Mutating a minibinder against a Streptomycetaceae HIT domain-containing protein

The target, a HIT domain-containing protein from Streptomycetaceae, had this sequence: MIPDHPQSHSAHSPATSAWPADFTAHRIGAGCPMCRNDFDADDIGWGLLVRRGEVSNAYLWRSGQVRGYAVVIYTGRHVAEPTELDEGEAAAFWRDVLALGRAVEALYEPLKMNYLLLGNQIPHAHWHCVPRREAGTDPAPGGPLPFDALDLGRQDEEQLQADARALRRLLPPSGRPGVRR

The starting design was a 64-residue helical minibinder: MIEEFDEELERFLEENYPEAREEYRKLKEELFSGNYSSKRSNELRDKYPDFMELFFKFIFKMLQ

The predicted pose of the binder on its target:
Amino acid sequence: MIPDHPQSHSAHSPATSAWPADFTAHRIGAGCPMCRNDFDADDIGWGLLVRRGEVSNAYLWRSGQVRGYAVVIYTGRHVAEPTELDEGEAAAFWRDVLALGRAVEALYEPLKMNYLLLGNQIPHAHWHCVPRREAGTDPAPGGPLPFDALDLGRQDEEQLQADARALRRLLPPSGRPGVRR
Amino acid sequence: MIEEFDEELERFLEENYPEAREEYRKLKEELFSGNYSSKRSNELRDKYPDFMELFFKFIFKMLQ
């Protein structure tokens, strides 16, 4: 028995873990906030846009605890699962993710990358691309990131902007015709 | 998870920044209606950095 397993009935104070109330609607694209917002500016508040890829946009997250945390959000249409993509779409999505991953590796030289495709809160395909490091600079060295316990405090703004500029230089041109970045 | 965080943030705002509670509701409404504005978000971050950090944590939870 695994106490933190969703089927364990270990739900308790302060609140029971459960799928979001709107999950089923969002799963089919009704009201999906990732579909409805384009997040198309160099600085979108929660992150910095670093590439408009073939079928996705890549962002450097503003989080302070994991420098280099990036997110790649699918933009072609609403898909909840990568298995909904045809082979061409899936290859393009993966090319976008790998381009970002190589840039993050080049800039940060992590010990390991973690690539996570989740979507339990908003079921719209997106990848977390997370550089992992030695003890002392990684919040959970050798283990999975403790997302619920992460302190997401602010990064130094000058360093964050410099990182975004460096990633933009390392990334290939936009994967969309007529778009520079 | 996101609903639990949202409830915690609502209580925190009511206790510590009651004047910002309506702005938080407006930001959520804008996000879920497709009216998220990067310009407005950045202006609010400049004026109310601690409040907007909490809103950005809400967005981070949304990505889980």

The site was made largely of target loops, with W61, H126 and H128 contributed by strands. The binder laid its fourth helix and C-terminus against these residues and the target's W46 and F147, while its second helix and the following loop met the target between P33 and I44. All structures and outcomes here came from prediction rather than measurement, so real binding may differ.

The first trial was L31->F, in the binder's second helix, and predicted binding was reduced. Leucine had rested against the target's F39, with a backbone hydrogen bond to N37. Phenylalanine kept both and also reached the target's P33 and I122. Elsewhere, however, binder E3 lost its hydrogen bond to target A21, and binder E53 its salt bridge to target R154. The larger ring may have gained its contacts by disturbing the wider fit.

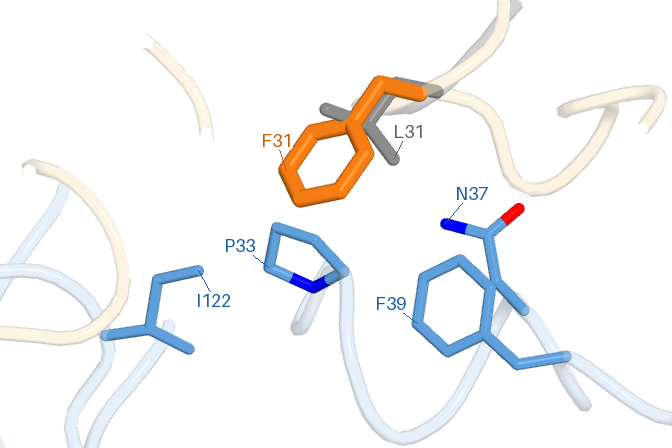
L31->F with target P33, N37, F39 and I122, the old side chain in gray, the new in orange and the target's residues in blue. These views use one predicted model apiece and draw its polar contacts as dashes; the text goes by what most predictions agree on, which may be fewer bonds.

With M62->A + L63->R, near the end of the fourth helix, computed binding went down sharply. Binder M62 had lain against target P33 and I122, and binder L63 among target M34, W61, V71 and H126. The variant could not be placed reliably. Alanine removes most of a nonpolar side chain and arginine brings charge into greasy surroundings, so either could have been responsible.

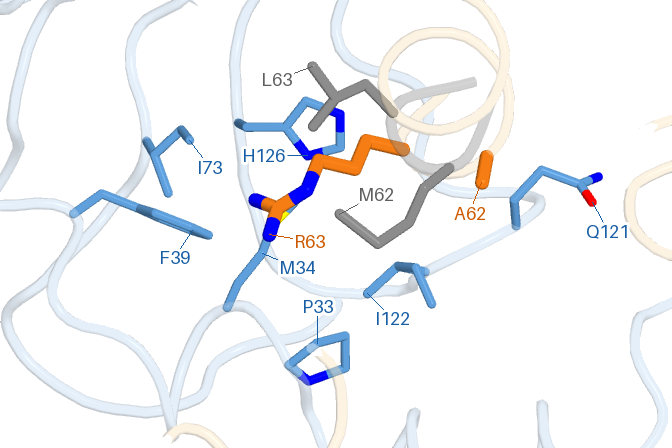
M62->A + L63->R, overlaid on the earlier pose, with target P33, M34, I122, H126 and neighbors.

F60->L greatly reduced predicted binding. From the fourth helix, the phenylalanine had touched the target's W61, Y69, F147, L150 and L152, whereas leucine reached only W61 and L152. This aromatic and aliphatic pocket apparently needed the breadth of a ring as well as hydrophobicity.

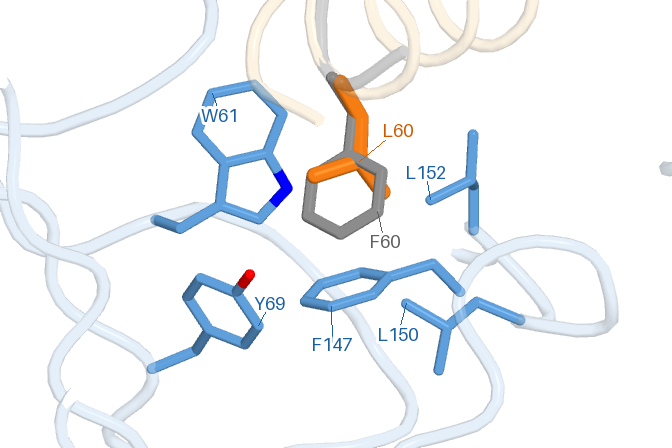
F60->L with target W61, Y69, F147, L150 and L152.

Computed binding also fell steeply with L31->I + Y36->K. Binder Y36, in the loop after the second helix, had leaned on target N37, F39 and I44 and hydrogen-bonded to the I44 backbone, with binder L31 sharing F39. No dependable pose emerged. Lysine lacks the flat ring, and isoleucine branches closer to the backbone than leucine, but their effects could not be separated.

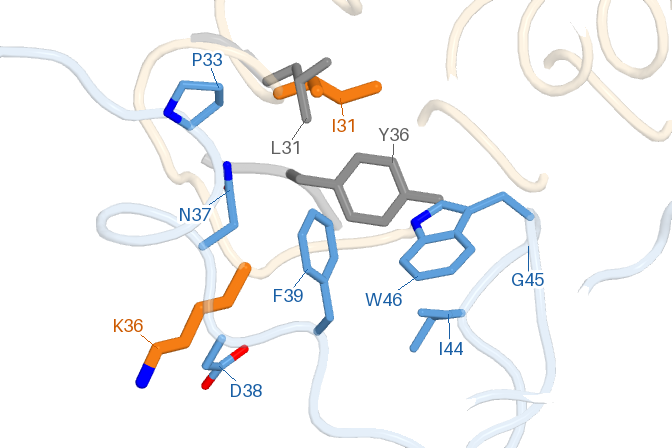
L31->I + Y36->K, superimposed on the earlier pose, with target P33, N37, F39, I44 and neighbors.

The next trial, I59->K, brought a large reduction in predicted binding. This fourth-helix isoleucine had sat against the target's W46 and W61, and with lysine the binder's position became uncertain. Lysine can sometimes stack on tryptophan, but here the cost of burying its charge probably prevailed.

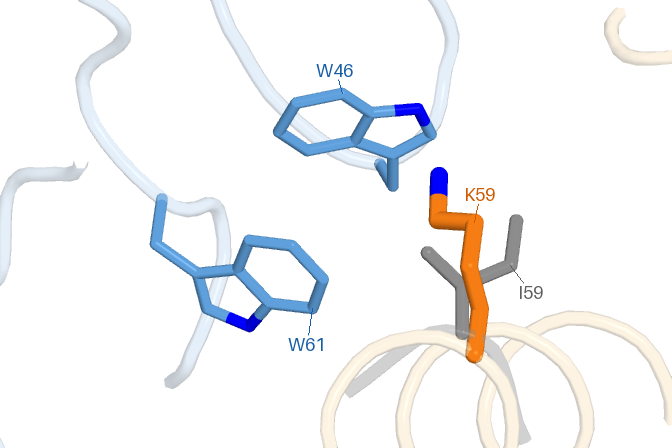
I59->K, laid over the earlier pose, with target W46 and W61.

For M62->Y + L63->R, computed binding went far down. Again there was no trustworthy pose to show what replaced the nonpolar contacts around target P33, I122, M34 and W61. Small and large residues at binder position 62 had now fared alike alongside R63. That cast suspicion on the arginine, although it was never tried alone.

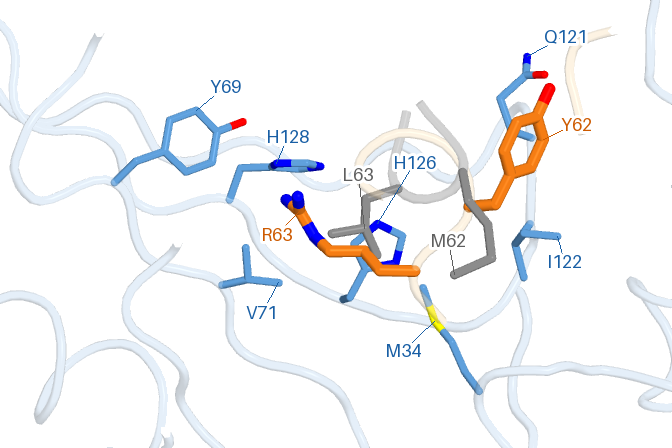
M62->Y + L63->R, overlaid on the earlier pose, with target M34, V71, I122, H126 and neighbors.

L63->M improved predicted binding. Methionine kept leucine's contacts with target M34 and W61 and the backbone hydrogen bonds to H126 and H128, while trading its packing on V71 and H126 for W46. A flexible, unbranched, uncharged chain may have fitted better beside the tryptophans. Binder F5, Y17 and F51 also picked up contacts with the target's N-terminal stretch. This became the best design so far, and M63 was carried forward.

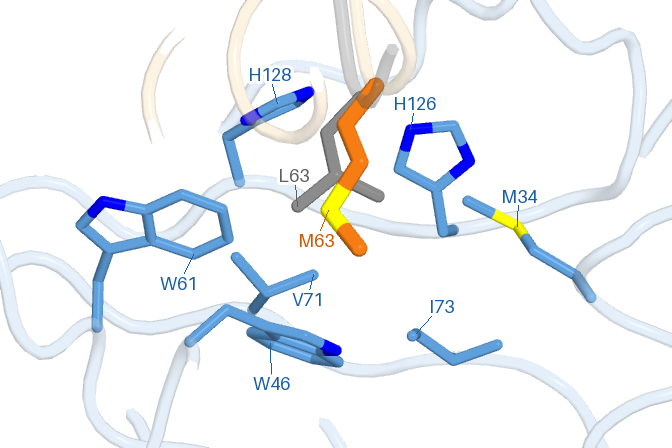
L63->M with target M34, W46, W61, V71, I73, H126 and H128.

On that background, L31->F sent computed binding sharply down. The leucine now touched target P33 as well as F39, so the ring added only I122. Meanwhile binder E3 let go of target P20 and A21, and binder F5 of target H9, again suggesting that bulk here unsettled the first helix's fit.

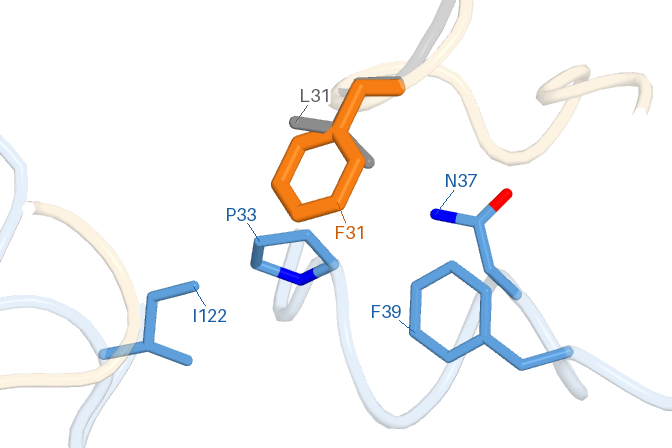
L31->F with target P33, N37, F39 and I122.

Predicted binding was much reduced by E4->I + E30->Y. Both glutamates had been peripheral: binder E4, in the first helix, grazed target A15, T16 and S17, and binder E30, in the second, grazed target N37. The variant had no reliable placement, which such faint contacts did not explain.

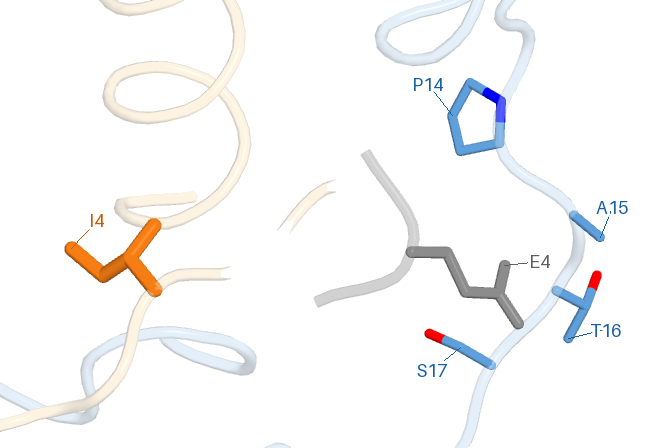
E4->I, superimposed on the earlier pose, with target P14, A15, T16 and S17.

When F60->L was tried alongside the retained M63, computed binding went down by a wide margin. Leucine held the target's W61 and Y69 but missed F147, L150 and L152, and the contacts gained with the target's N-terminal stretch disappeared. The smaller side chain again seemed unable to span the pocket.

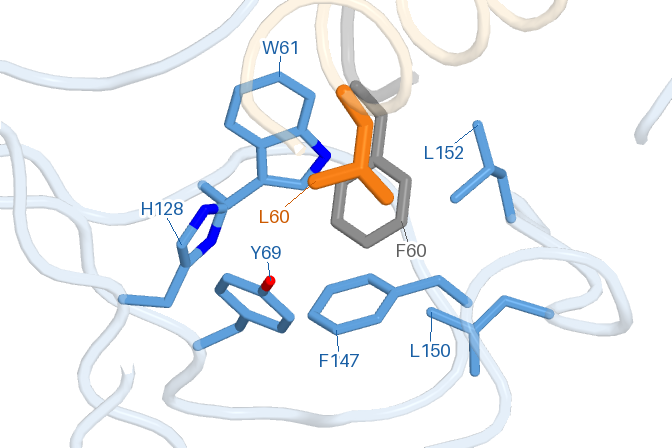
F60->L with target W61, Y69, H128, F147, L150 and L152.

L31->F + F56->S strongly reduced predicted binding. Binder F56, in the fourth helix, had covered target G45, W46 and R62, and serine only brushed that area. The pose shifted, and binder F31 touched target P33 and I122 without leucine's hold on F39 and N37. Losing the ring at 56 plausibly mattered, but L31->F had already caused a large drop by itself.

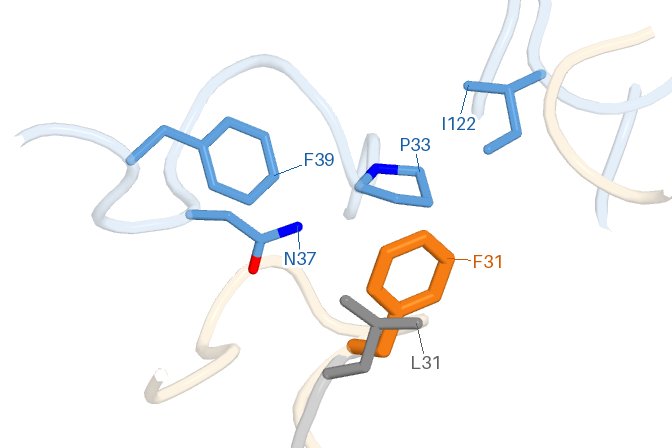
L31->F with target P33, N37, F39 and I122.

The pair Y36->F + F56->Y, which removed one hydroxyl and added another, drove computed binding down heavily. Binder Y56 kept the old packing and gained a hydrogen bond to the backbone of target G45. Binder F36 kept target F39 and the backbone bond to N37, but lost the hydrogen bond to I44 and the packing on N37, I44 and W46. First-helix contacts went too. The Y36 hydroxyl may have anchored its ring, although neither mutation was isolated.

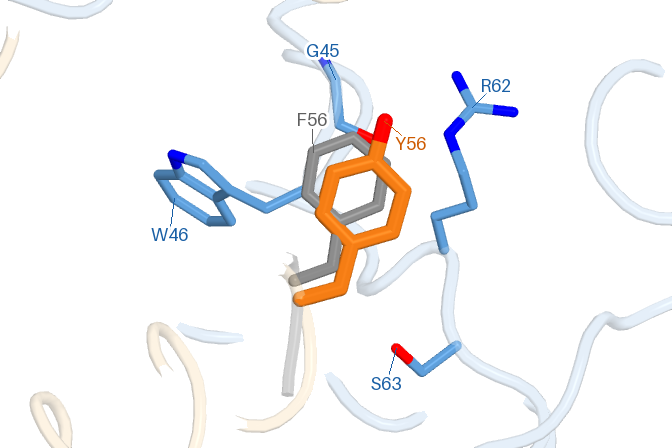
F56->Y with target G45, W46, R62 and S63.

With E8->D + E23->G, predicted binding was greatly reduced. Binder E8, in the first helix, had touched target H12, which the shorter aspartate no longer held. Position 23, in the second helix, had no lasting target contact before or after. The pose moved, and binder I2 and E3 lost contacts with target Q121, P20 and A21. Aspartate and especially glycine favor helices less than glutamate does, so the cause may have lain in the binder's own fold.

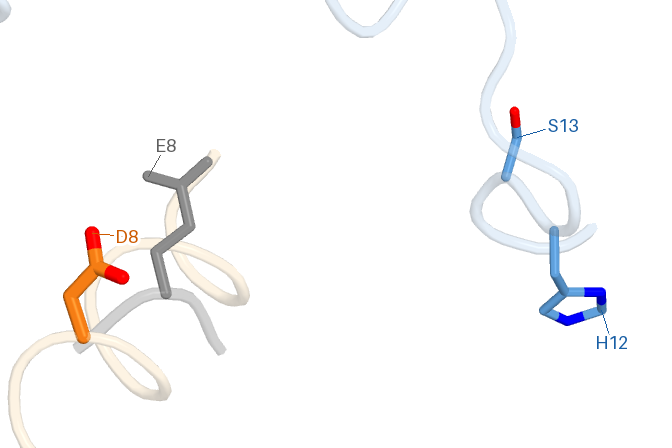
E8->D with target H12 and S13.

Computed binding went down steeply for L31->R. Leucine had fitted against the target's P33 and F39, whereas the arginine variant found no convincing pose. A long, charged side chain was probably a poor match for that small nonpolar patch.

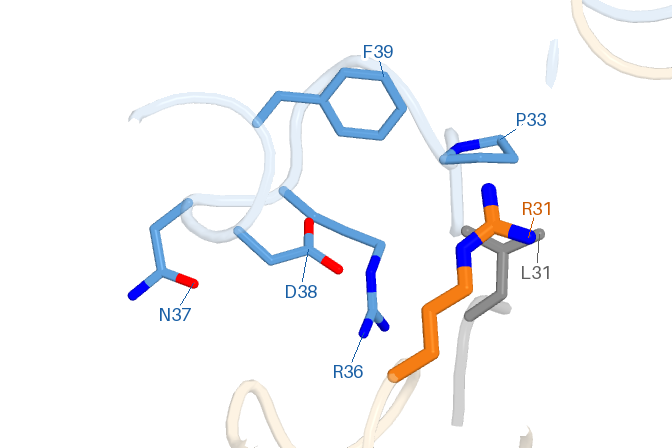
L31->R, laid over the earlier pose, with target P33, R36, N37, D38 and F39.

After E53->S + Q64->L, computed binding went up. Binder E53, in the fourth helix, had touched target G153 and made a salt bridge and hydrogen bond with R154, which serine merely skimmed. At the binder's C-terminus, leucine kept glutamine's backbone hydrogen bonds to target G119 and N120 and its contact with F147. A nonpolar side chain may have suited F147 better, and binder D50 still paired with R154. The contacts showed no clear gain, though, and neither mutation could be credited alone. Both were kept with M63 in the new best design so far.

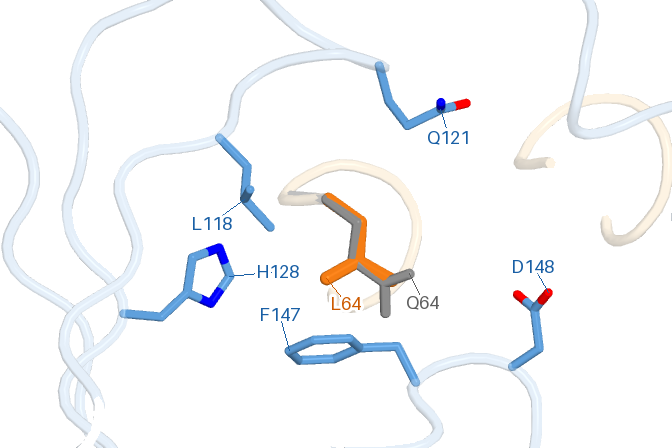
Q64->L with target L118, Q121, H128, F147 and D148.

In this design, F60->L reduced predicted binding severely. Leucine reached target W61, Y69 and L152 but not F147 or L150, the residues it had missed on every background. Binder I2 and E3 also lost interactions, and underfilling of the pocket remained the likeliest cause.

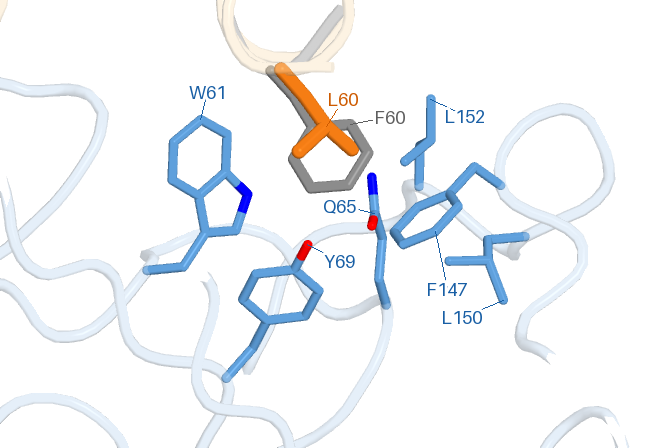
F60->L with target W61, Q65, Y69, F147, L150 and L152.

Applied to the same design, L31->F made computed binding go down. The ring again added target I122 to leucine's contacts, while binder I2 lost its hydrogen bond to target Q121 and binder E3 lost target P20 and A21. As before, the local gain came with losses along the first helix.

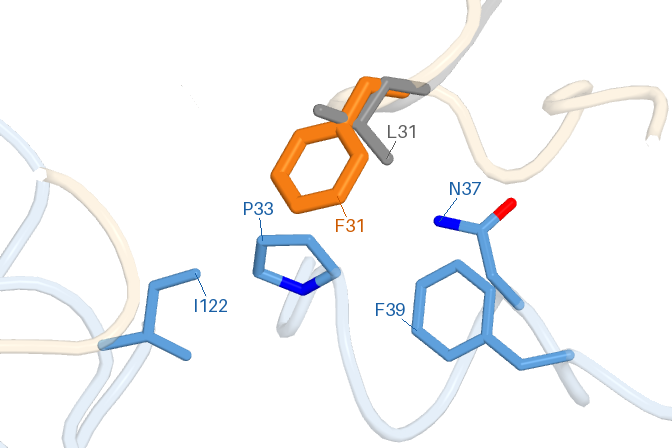
L31->F with target P33, N37, F39 and I122.

The best design overall carried E53->S + L63->M + Q64->L. Its predicted binding was improved over the start, and its interface was modelled with confidence: MIEEFDEELERFLEENYPEAREEYRKLKEELFSGNYSSKRSNELRDKYPDFMSLFFKFIFKMML

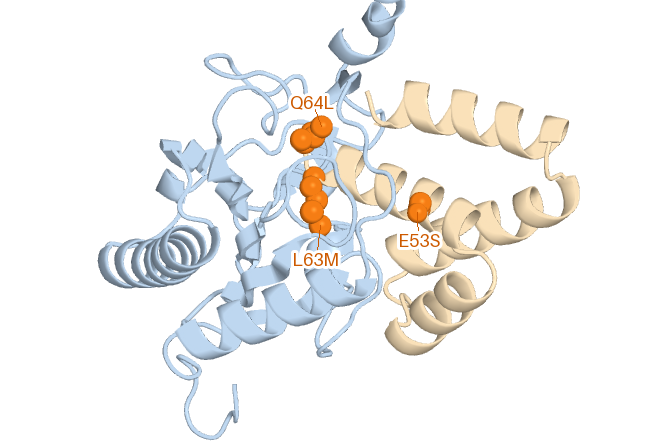
The final complex, with the target in pale blue, the binder in pale orange and the side chains changed from the start as orange spheres.

The predictions favored a nonpolar face on the binder's fourth helix: phenylalanine at 60 to span the target's W61, Y69, F147, L150 and L152, isoleucine rather than lysine at 59 against W46 and W61, and methionine over leucine at 63. Binder F56 and M62 completed that face, though they were changed only in pairs. Leucine at 64 with serine at 53 was favored, so the salt bridge from 53 was dispensable in that combination. Beside the target's P33, F39 and I44, the predictions preferred leucine at binder position 31 and, less certainly, tyrosine with its hydroxyl at 36. They argued against charge at the nonpolar contacts, a smaller residue at 60, a ring at 31, and assuming that residues at the edge of the interface could be changed freely.